# Shaping a helical minibinder against RecX

The target is RecX from Vibrio, a regulator of the recombination protein RecA. The binding site lies mostly on its helices and takes in some adjoining loops.

Target sequence: MSFDLATCRQSALQLLSRRDHSEYELYQKLALKGHPAEVIDEVVKYVLELGYLSDARYAASQARQIVHKGYGEQRLRQQLKEKRVAEEVIEQALAEQTIDWFELAKEVAHKKFKSGISHERSQYAKQVRYLQYRGFNFEQIRYALQASESDE

Starting binder, 66 residues: MSKERNERRKEVDKKLKKLNKIKDAVLKEHRKIAKKIGDPELGFKIKKLLAIIFVDLRIKINKLAD

Here is the predicted structure of the unmutated complex.
């Protein structure tokens, strides 16, 4: 038995026991622990074959986390790209989720701007910048800030 | 989507948090027992099996929210 292989496998299983990872994120964490690339390749194949590692499942998990934290679609896409999730996997995960980003943006705005949506130029610009920071696109922001006024 | 789906997700998330607490406790007790026995090969083998069990449980519990 190689200490490197068995130890690397244990490290991977411990990481995956806490949460899903992307293939890239798992690779990076094992590399940072000092495992040789050849050993990591073997371990990644092992956990892929068992179904314990899945970029699709990771993307779905991250989407739920982003929604729960009140962040927008652009933030999710950026985080998934940083973890090297392939574009087609990102698109499939977004298509399979039932996330209404427009309604989420509205809920986030309502919660943050409880004193009401302002059409004063300086305050409105602050509201737009906040929602942009949260990762919503302009159409979603426009809906969130105009839909509240429309309901009144 | 439906209130039922959102409530399932919340309930599953609570179970996953509880699972992680149970995992941490079981691994802590295993470490204590492994030191007492003084058989590192057995200790490592059991640690591996526990990790597999908790990975598998986490994935299956998470699927209940689907």
């Amino acid at each position: 038995m190689s200490f490197d292989l068995a130890t690397c496998r244990q490290s991977a299983l411990q990481l995956l026991s806490r949460r899903d990872h992307s293939e890239y994120e798992l690779y990076q964490k094992l590399a940072l622990k000092g495992h040789p690339a050849e050993v990591i390749d073997e371990v990644v194949k092992y956990v892929l074959e068992l179904g314990y590692l899945s970029d699709a499942r990771y993307a779905a998990s991250q989407a739920r986390q982003i929604v729960h934290k009140g962040y927008g679609e652009q933030r999710l896409r950026q985080q998934l790209k940083e973890k090297r999730v392939a574009e087609e996997v990102i698109e499939q995960a977004l298509a399979e989720q039932t996330i209404d980003w427009f309604e989420l943006a509205k809920e986030v705005a309502h919660k943050k701007f409880k004193s009401g949506i302002s059409h004063e130029r300086s305050q409105y610009a602050k509201q737009v910048r906040y929602l942009q920071y949260r990762g919503f696109n302009f159409e979603q922001i426009r809906y969130a800030l105009q839909a509240s006024e429309s309901d009144e | 989507m439906s209130k039922e789906r959102n409530e399932r997700r919340k309930e599953v998330d609570k179970k996953l948090k509880k699972l992680n607490k149970i995992k941490d406790a079981v691994l802590k007790e295993h470490r204590k027992i492994a030191k007492k026995i003084g058989d590192p090969e057995l200790g490592f083998k059991i640690k591996k099996l526990l990790a597999i069990i908790f990975v598998d449980l986490r994935i299956k519990i998470n699927k209940l929210a689907d």

All structures and outcomes here come from model predictions, so experiments might tell a different story.

The binder's helix 2 lies along target residues Q10, L13, L16, S17 and Y52, while its helix 1 approaches target R18 and R64. Each step makes two mutations in the binder and is compared with the best design so far.

## Helix 2 and the target surface from L13 to D20

What happens when F54K/R58E changes two positions on helix 2? The variant is predicted to bind far worse, and the starting design stays. Binder R58 forms a salt bridge with target D20, hydrogen bonds to the backbone of L16 and lies against the R18 to D20 loop, whereas binder F54 only grazes target S17. The variant cannot be placed reliably on the target, so its contacts are unknown. Repulsion between the new glutamate and D20 is a plausible cause, though F54K may contribute.

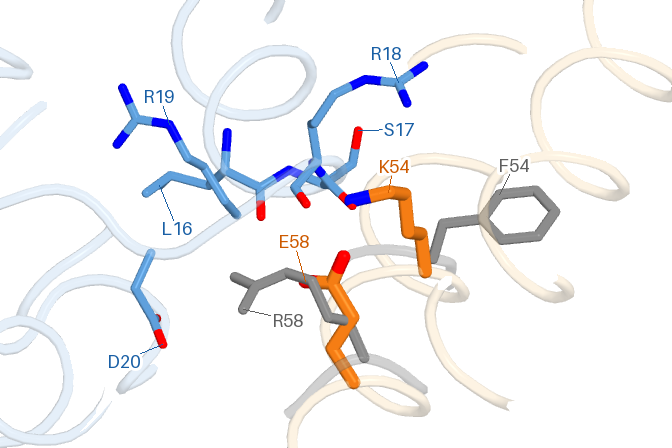
F54K/R58E overlaid on the earlier pose near target L16 to D20, with old side chains gray, new ones orange and target residues blue. These views use one predicted model apiece and draw its polar contacts as dashes; the text follows the consensus of the predictions, so the two can differ.

How does V55Y/R58Q, with a neutral residue at position 58, compare? It is predicted to be severely damaging and is set aside. Binder V55 nestles among target L16, S17 and Y52, where a tyrosine may be too bulky. Glutamine can donate hydrogen bonds but lacks arginine's reach and its charge for D20. With no dependable model of the complex, either mutation could be responsible.

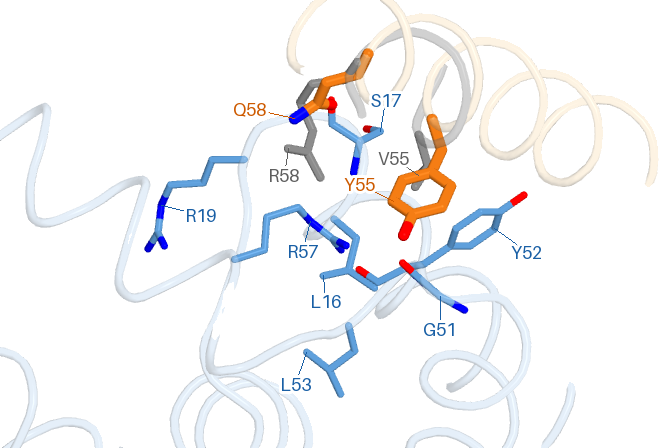
V55Y/R58Q superimposed on the earlier pose, with target residues including L16, S17, R19 and Y52.

And if position 58 is left alone, as in I52M/V55H? Predicted affinity falls steeply, and the pair is dropped. Binder I52 rests on target L13, a turn from V55, and together they form a nonpolar patch. No convincing binding mode emerges for the variant. Methionine keeps the hydrophobic character, so the larger, more polar histidine is the likelier culprit, although the two are not tested separately.

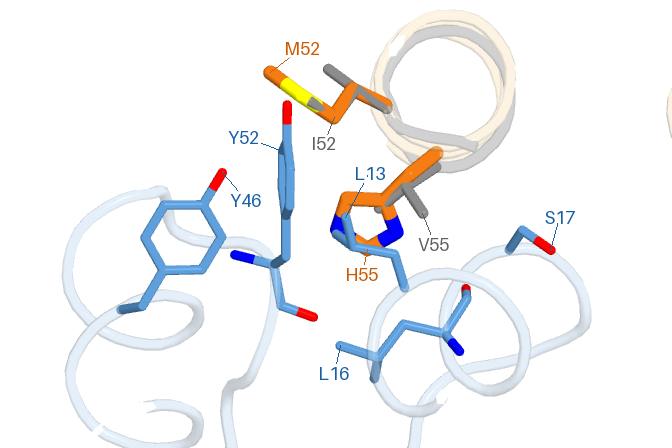
I52M/V55H placed on the earlier pose beside target L13, L16, S17, Y46 and Y52.

## Both helices along the target's first helix

What comes of K23R/A51L, one mutation on each helix? This variant is predicted to bind far better and becomes the best design so far. Binder A51 touches only target L13, while L51 spreads across Q10, L13 and Q14. On helix 1, K23 leans on target S17, and R23 adds a hydrogen bond to that residue's backbone and lies against R18 despite their shared charge.

Nearby, binder K47 gains a hydrogen bond to target Q14 and V55 reaches target L13, while binder N20 loses its contact with R18. The larger side chains probably fill space that was left open, but the credit cannot be divided between them. Both are carried forward.

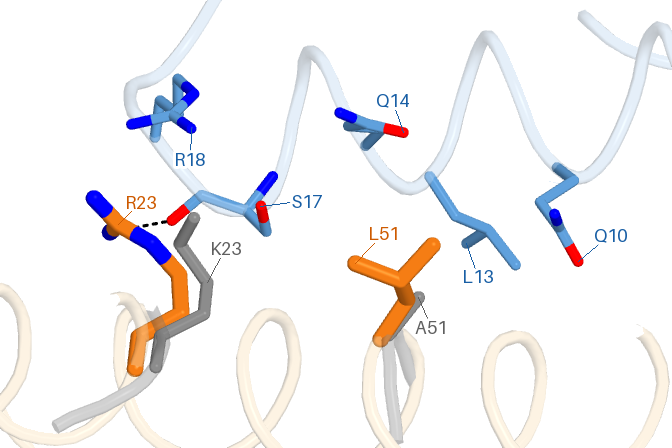
K23R/A51L with target Q10, L13, Q14, S17 and R18.

Where does K47Y/V55S take this new design? The pair is predicted to be very harmful and is not kept. Tyrosine replaces a lysine that lies along target Q10 and bonds to Q14. Serine replaces a valine now surrounded by target L13, L16, S17 and Y52. The variant's position is uncertain, but a small hydroxyl group would be expected to cover this largely nonpolar surface poorly.

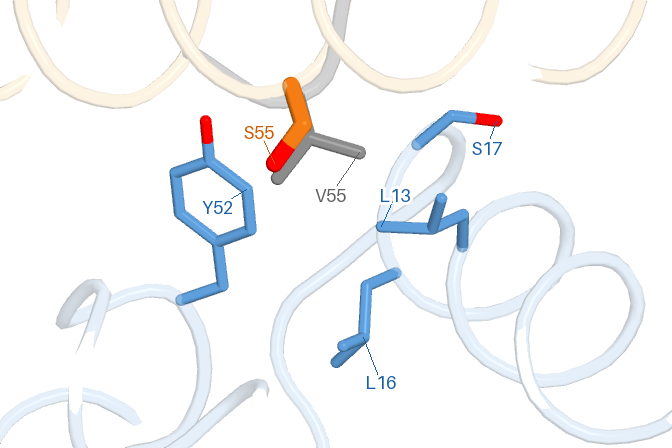
V55S overlaid on the earlier pose among target L13, L16, S17 and Y52.

What if I52K/R58E rearranges the charges along helix 2? Predicted affinity drops sharply, leaving the best design so far unchanged. No reliable complex is obtained, so the explanation rests on the old contacts. Lysine would bring a charge to where isoleucine covers target L13, and glutamate would turn the attraction to target D20 into repulsion.

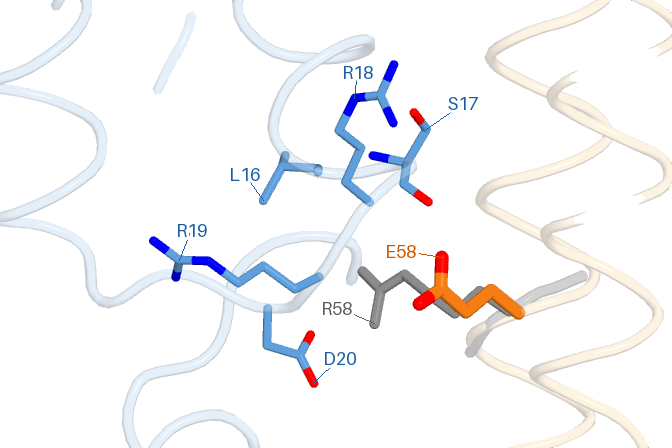
R58E superimposed on the earlier pose beside target L16 to D20.

How about F44E/R58G, at widely separated points of helix 2? The variant is predicted to bind much worse and is discarded. Binder F44 covers target A6, T7 and Q10, a job for which a carboxylate seems ill suited. Glycine removes the whole side chain that reaches target D20 and also tends to loosen helices. Any of these effects could explain why the variant finds no clear seat on the target.

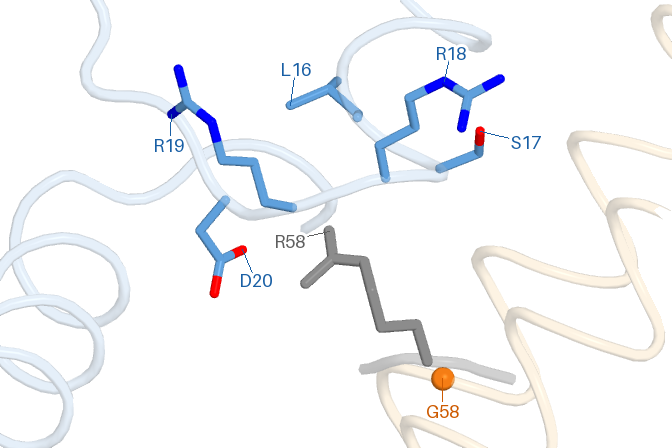
R58G placed on the earlier pose next to target L16 to D20.

What do two amides, R5Q/F44N, do to the design? They are predicted to be damaging, though less so than the previous pair, and are not retained. Binder R5, early in helix 1, hydrogen bonds to target T98, whereas Q5 makes no lasting contact. N44 only brushes target Q10, giving up the ring's coverage of A6 and T7. Both losses probably matter.

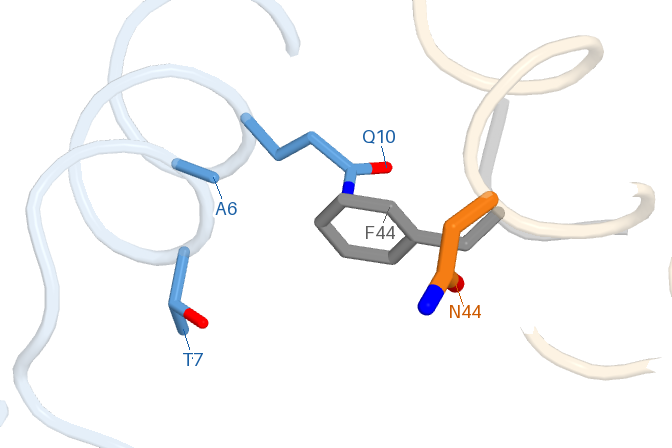
F44N with target A6, T7 and Q10.

Does R9T/R58E, which replaces an arginine on each helix, move binding up or down? It is predicted to be strongly harmful and is rejected. Binder R9 sits against target R64, so threonine might ease a repulsion, but the variant gives no trustworthy structure in which to check. R58E has now accompanied a large predicted loss with three different partners, which points to the acid near target D20 as a common cause.

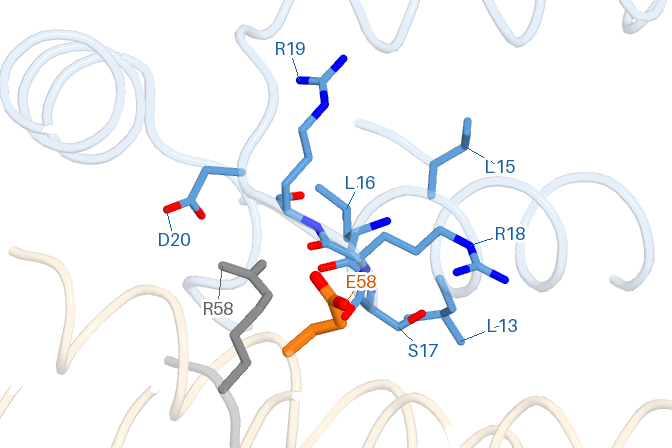
R58E overlaid on the earlier pose with target L13 and L15 to D20.

What follows from R23V/F44N? Predicted affinity falls, and neither mutation is kept. Binder V23 scarcely reaches target S17, losing the arginine's backbone hydrogen bond and its contact with R18, and N44 again just skims target Q10. Binder N20 regains contact with R18, but K47 loses its bond to target Q14. Both variants containing F44N lose ground, suggesting that the aromatic ring is useful, although its partner mutation also removes a contact each time.

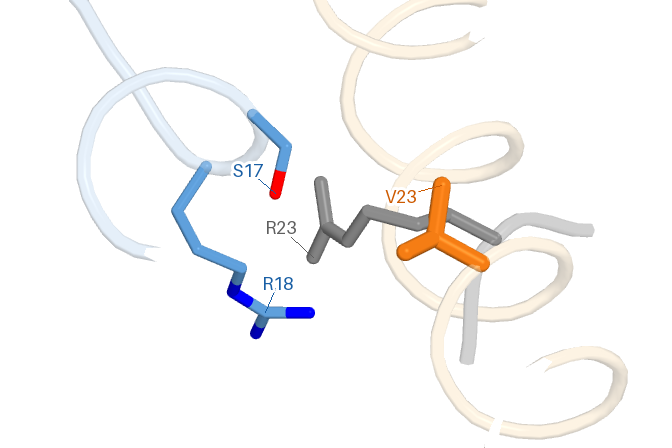
R23V beside target S17 and R18.

How does helix 2 respond to two tryptophans, D56W/R58W? The variant is predicted to bind far worse and goes no further. Binder D56 makes only glancing contact with target Y52, so it has little to lose directly, while R58 holds the target's L16 backbone and D20. No secure placement is found. Tryptophan cannot replace a salt bridge, and either large ring might crowd the interface.

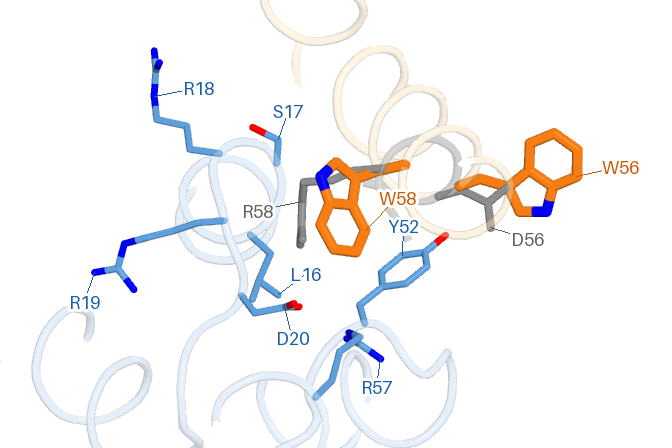
D56W/R58W superimposed on the earlier pose near target L16 to D20, Y52 and R57.

And what of two shorter side chains, K47H/R58V? This pair is predicted to be highly damaging and is also left behind. Here the binder is modelled in a different pose. H47 has no persistent contact where lysine engaged target Q10 and Q14, and V58 rests on target L13 and Y52 instead of the D20 loop. The shift suggests that one or both of the long basic residues help set the helix's position.

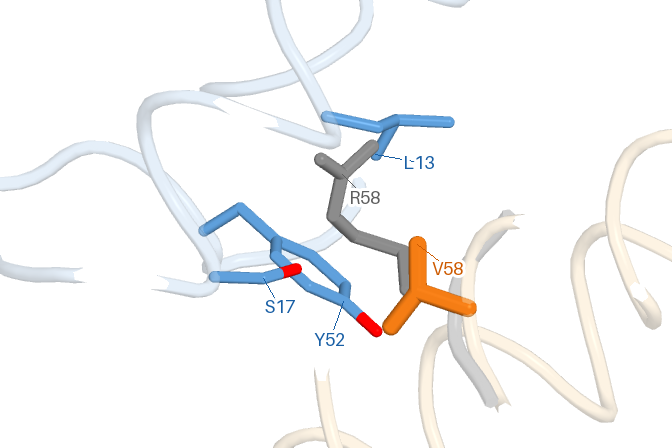
R58V with target L13, S17 and Y52, the old binder overlaid on the new pose.

What happens when R23W/L51R revisits the two positions changed earlier? Predicted affinity plunges, so R23 and L51 remain. Arginine at 51 would put a charge against target L13, where leucine gives nonpolar contact. Tryptophan at 23 seems unlikely to reproduce the flexible arginine's bond to the target's S17 backbone. Both ideas are inferences, since the variant has no well-defined bound arrangement.

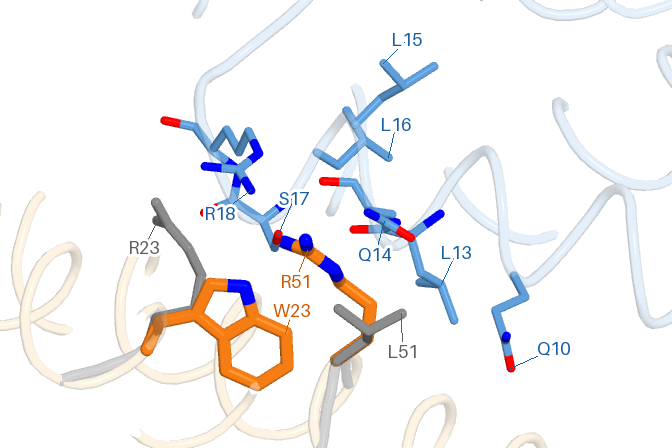
R23W/L51R placed on the earlier pose along target Q10 and L13 to R18.

## Around target Y52, R64 and H68

Which way does R9N/D56E shift the design? It is predicted to be advantageous and gives a new best design so far. Binder N9 still touches target R64, but without the arginine's like charge. E56, one methylene longer than aspartate, lies against target Y52 and hydrogen bonds to it. Less repulsion and better reach could both contribute.

Other contacts adjust as well. Binder N20 bonds to the backbone of target R18, and R23 trades its bond to the S17 backbone for bonds to the S17 side chain and the Q14 backbone. Binder V55 loses touch with target L13, and R58 loses its bond to the L16 backbone.

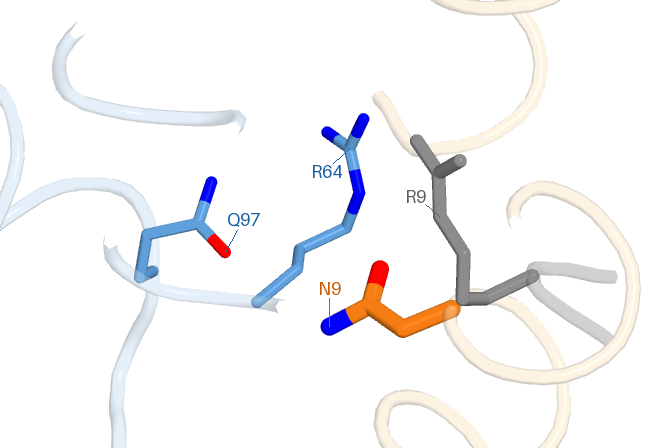
R9N with target R64 and Q97.

What is the effect of adding bulk to helix 2 with I52W/A65W? The variant is predicted to bind much worse, so I52 and A65 stay. W52 leaves target L13 and instead contacts and hydrogen bonds to target Y52. Binder A65 rests on target R64, but W65 finds no stable partner, and binder N62 loses a hydrogen bond to target D20. The new bond apparently does not repay the close fit given up.

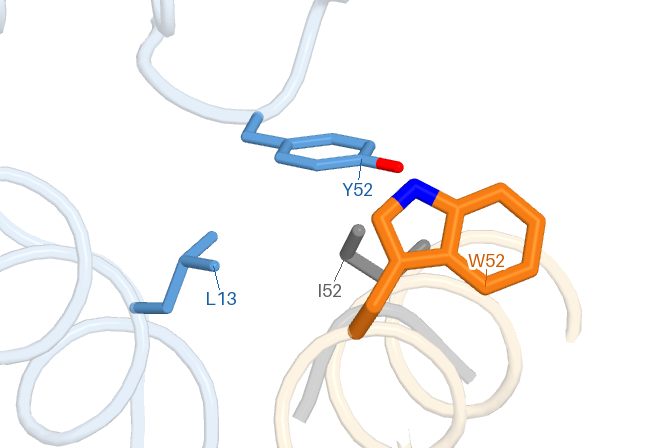
I52W with target L13 and Y52.

How do N6R/D13I, both early in helix 1, change matters? They are predicted to be helpful and are carried forward. Binder N6 has no consistent contact, whereas R6 lies on target V67 and forms a salt bridge with E107. I13 gives up the aspartate's salt bridge to target R64 and settles against H68. Binder M1 also gains a backbone-to-backbone hydrogen bond with target T98. The wider footprint seems to outweigh the lost bridge, though D13I may be either helpful or merely tolerated.

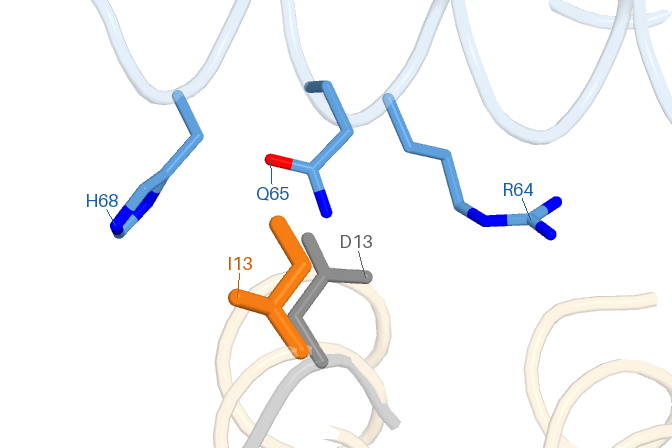
D13I with target R64, Q65 and H68.

## The interface as a whole

The best design overall carries N6R/R9N/D13I/K23R/A51L/D56E and is predicted to bind far better than the start, in a confidently modelled complex.

Final sequence: MSKERRERNKEVIKKLKKLNKIRDAVLKEHRKIAKKIGDPELGFKIKKLLLIIFVELRIKINKLAD

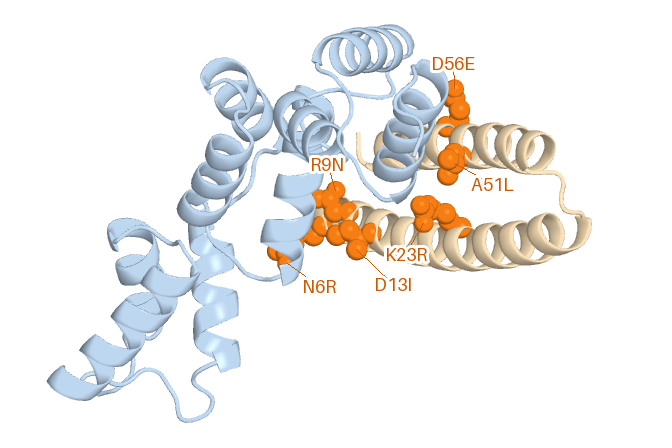
The final complex, with the target pale blue, the binder pale orange and side chains that differ from the start as orange spheres.

So what does RecX want from a binder? With the caution that every mutation came in a pair, the predictions favor a nonpolar stripe on helix 2: an aromatic ring at 44 over target A6 and Q10, leucine at 51 and isoleucine at 52 on target L13, and a compact valine at 55 among target L16, S17 and Y52.

Beside that stripe they favor long polar side chains, with binder R23 and K47 bonding around target Q14 and S17, E56 reaching target Y52, and arginine at 58. In the final model, R58 bonds to the backbone of target S17 and R18 rather than pairing with D20, so its value probably goes beyond charge. On helix 1, they favor arginine at 6 for target E107, a neutral residue at 9 beside R64 and a nonpolar one at 13 against H68.

The predictions argue against replacing binder R58, particularly with an acid, against polar or charged residues in the nonpolar stripe, and against large rings at 52 or 55.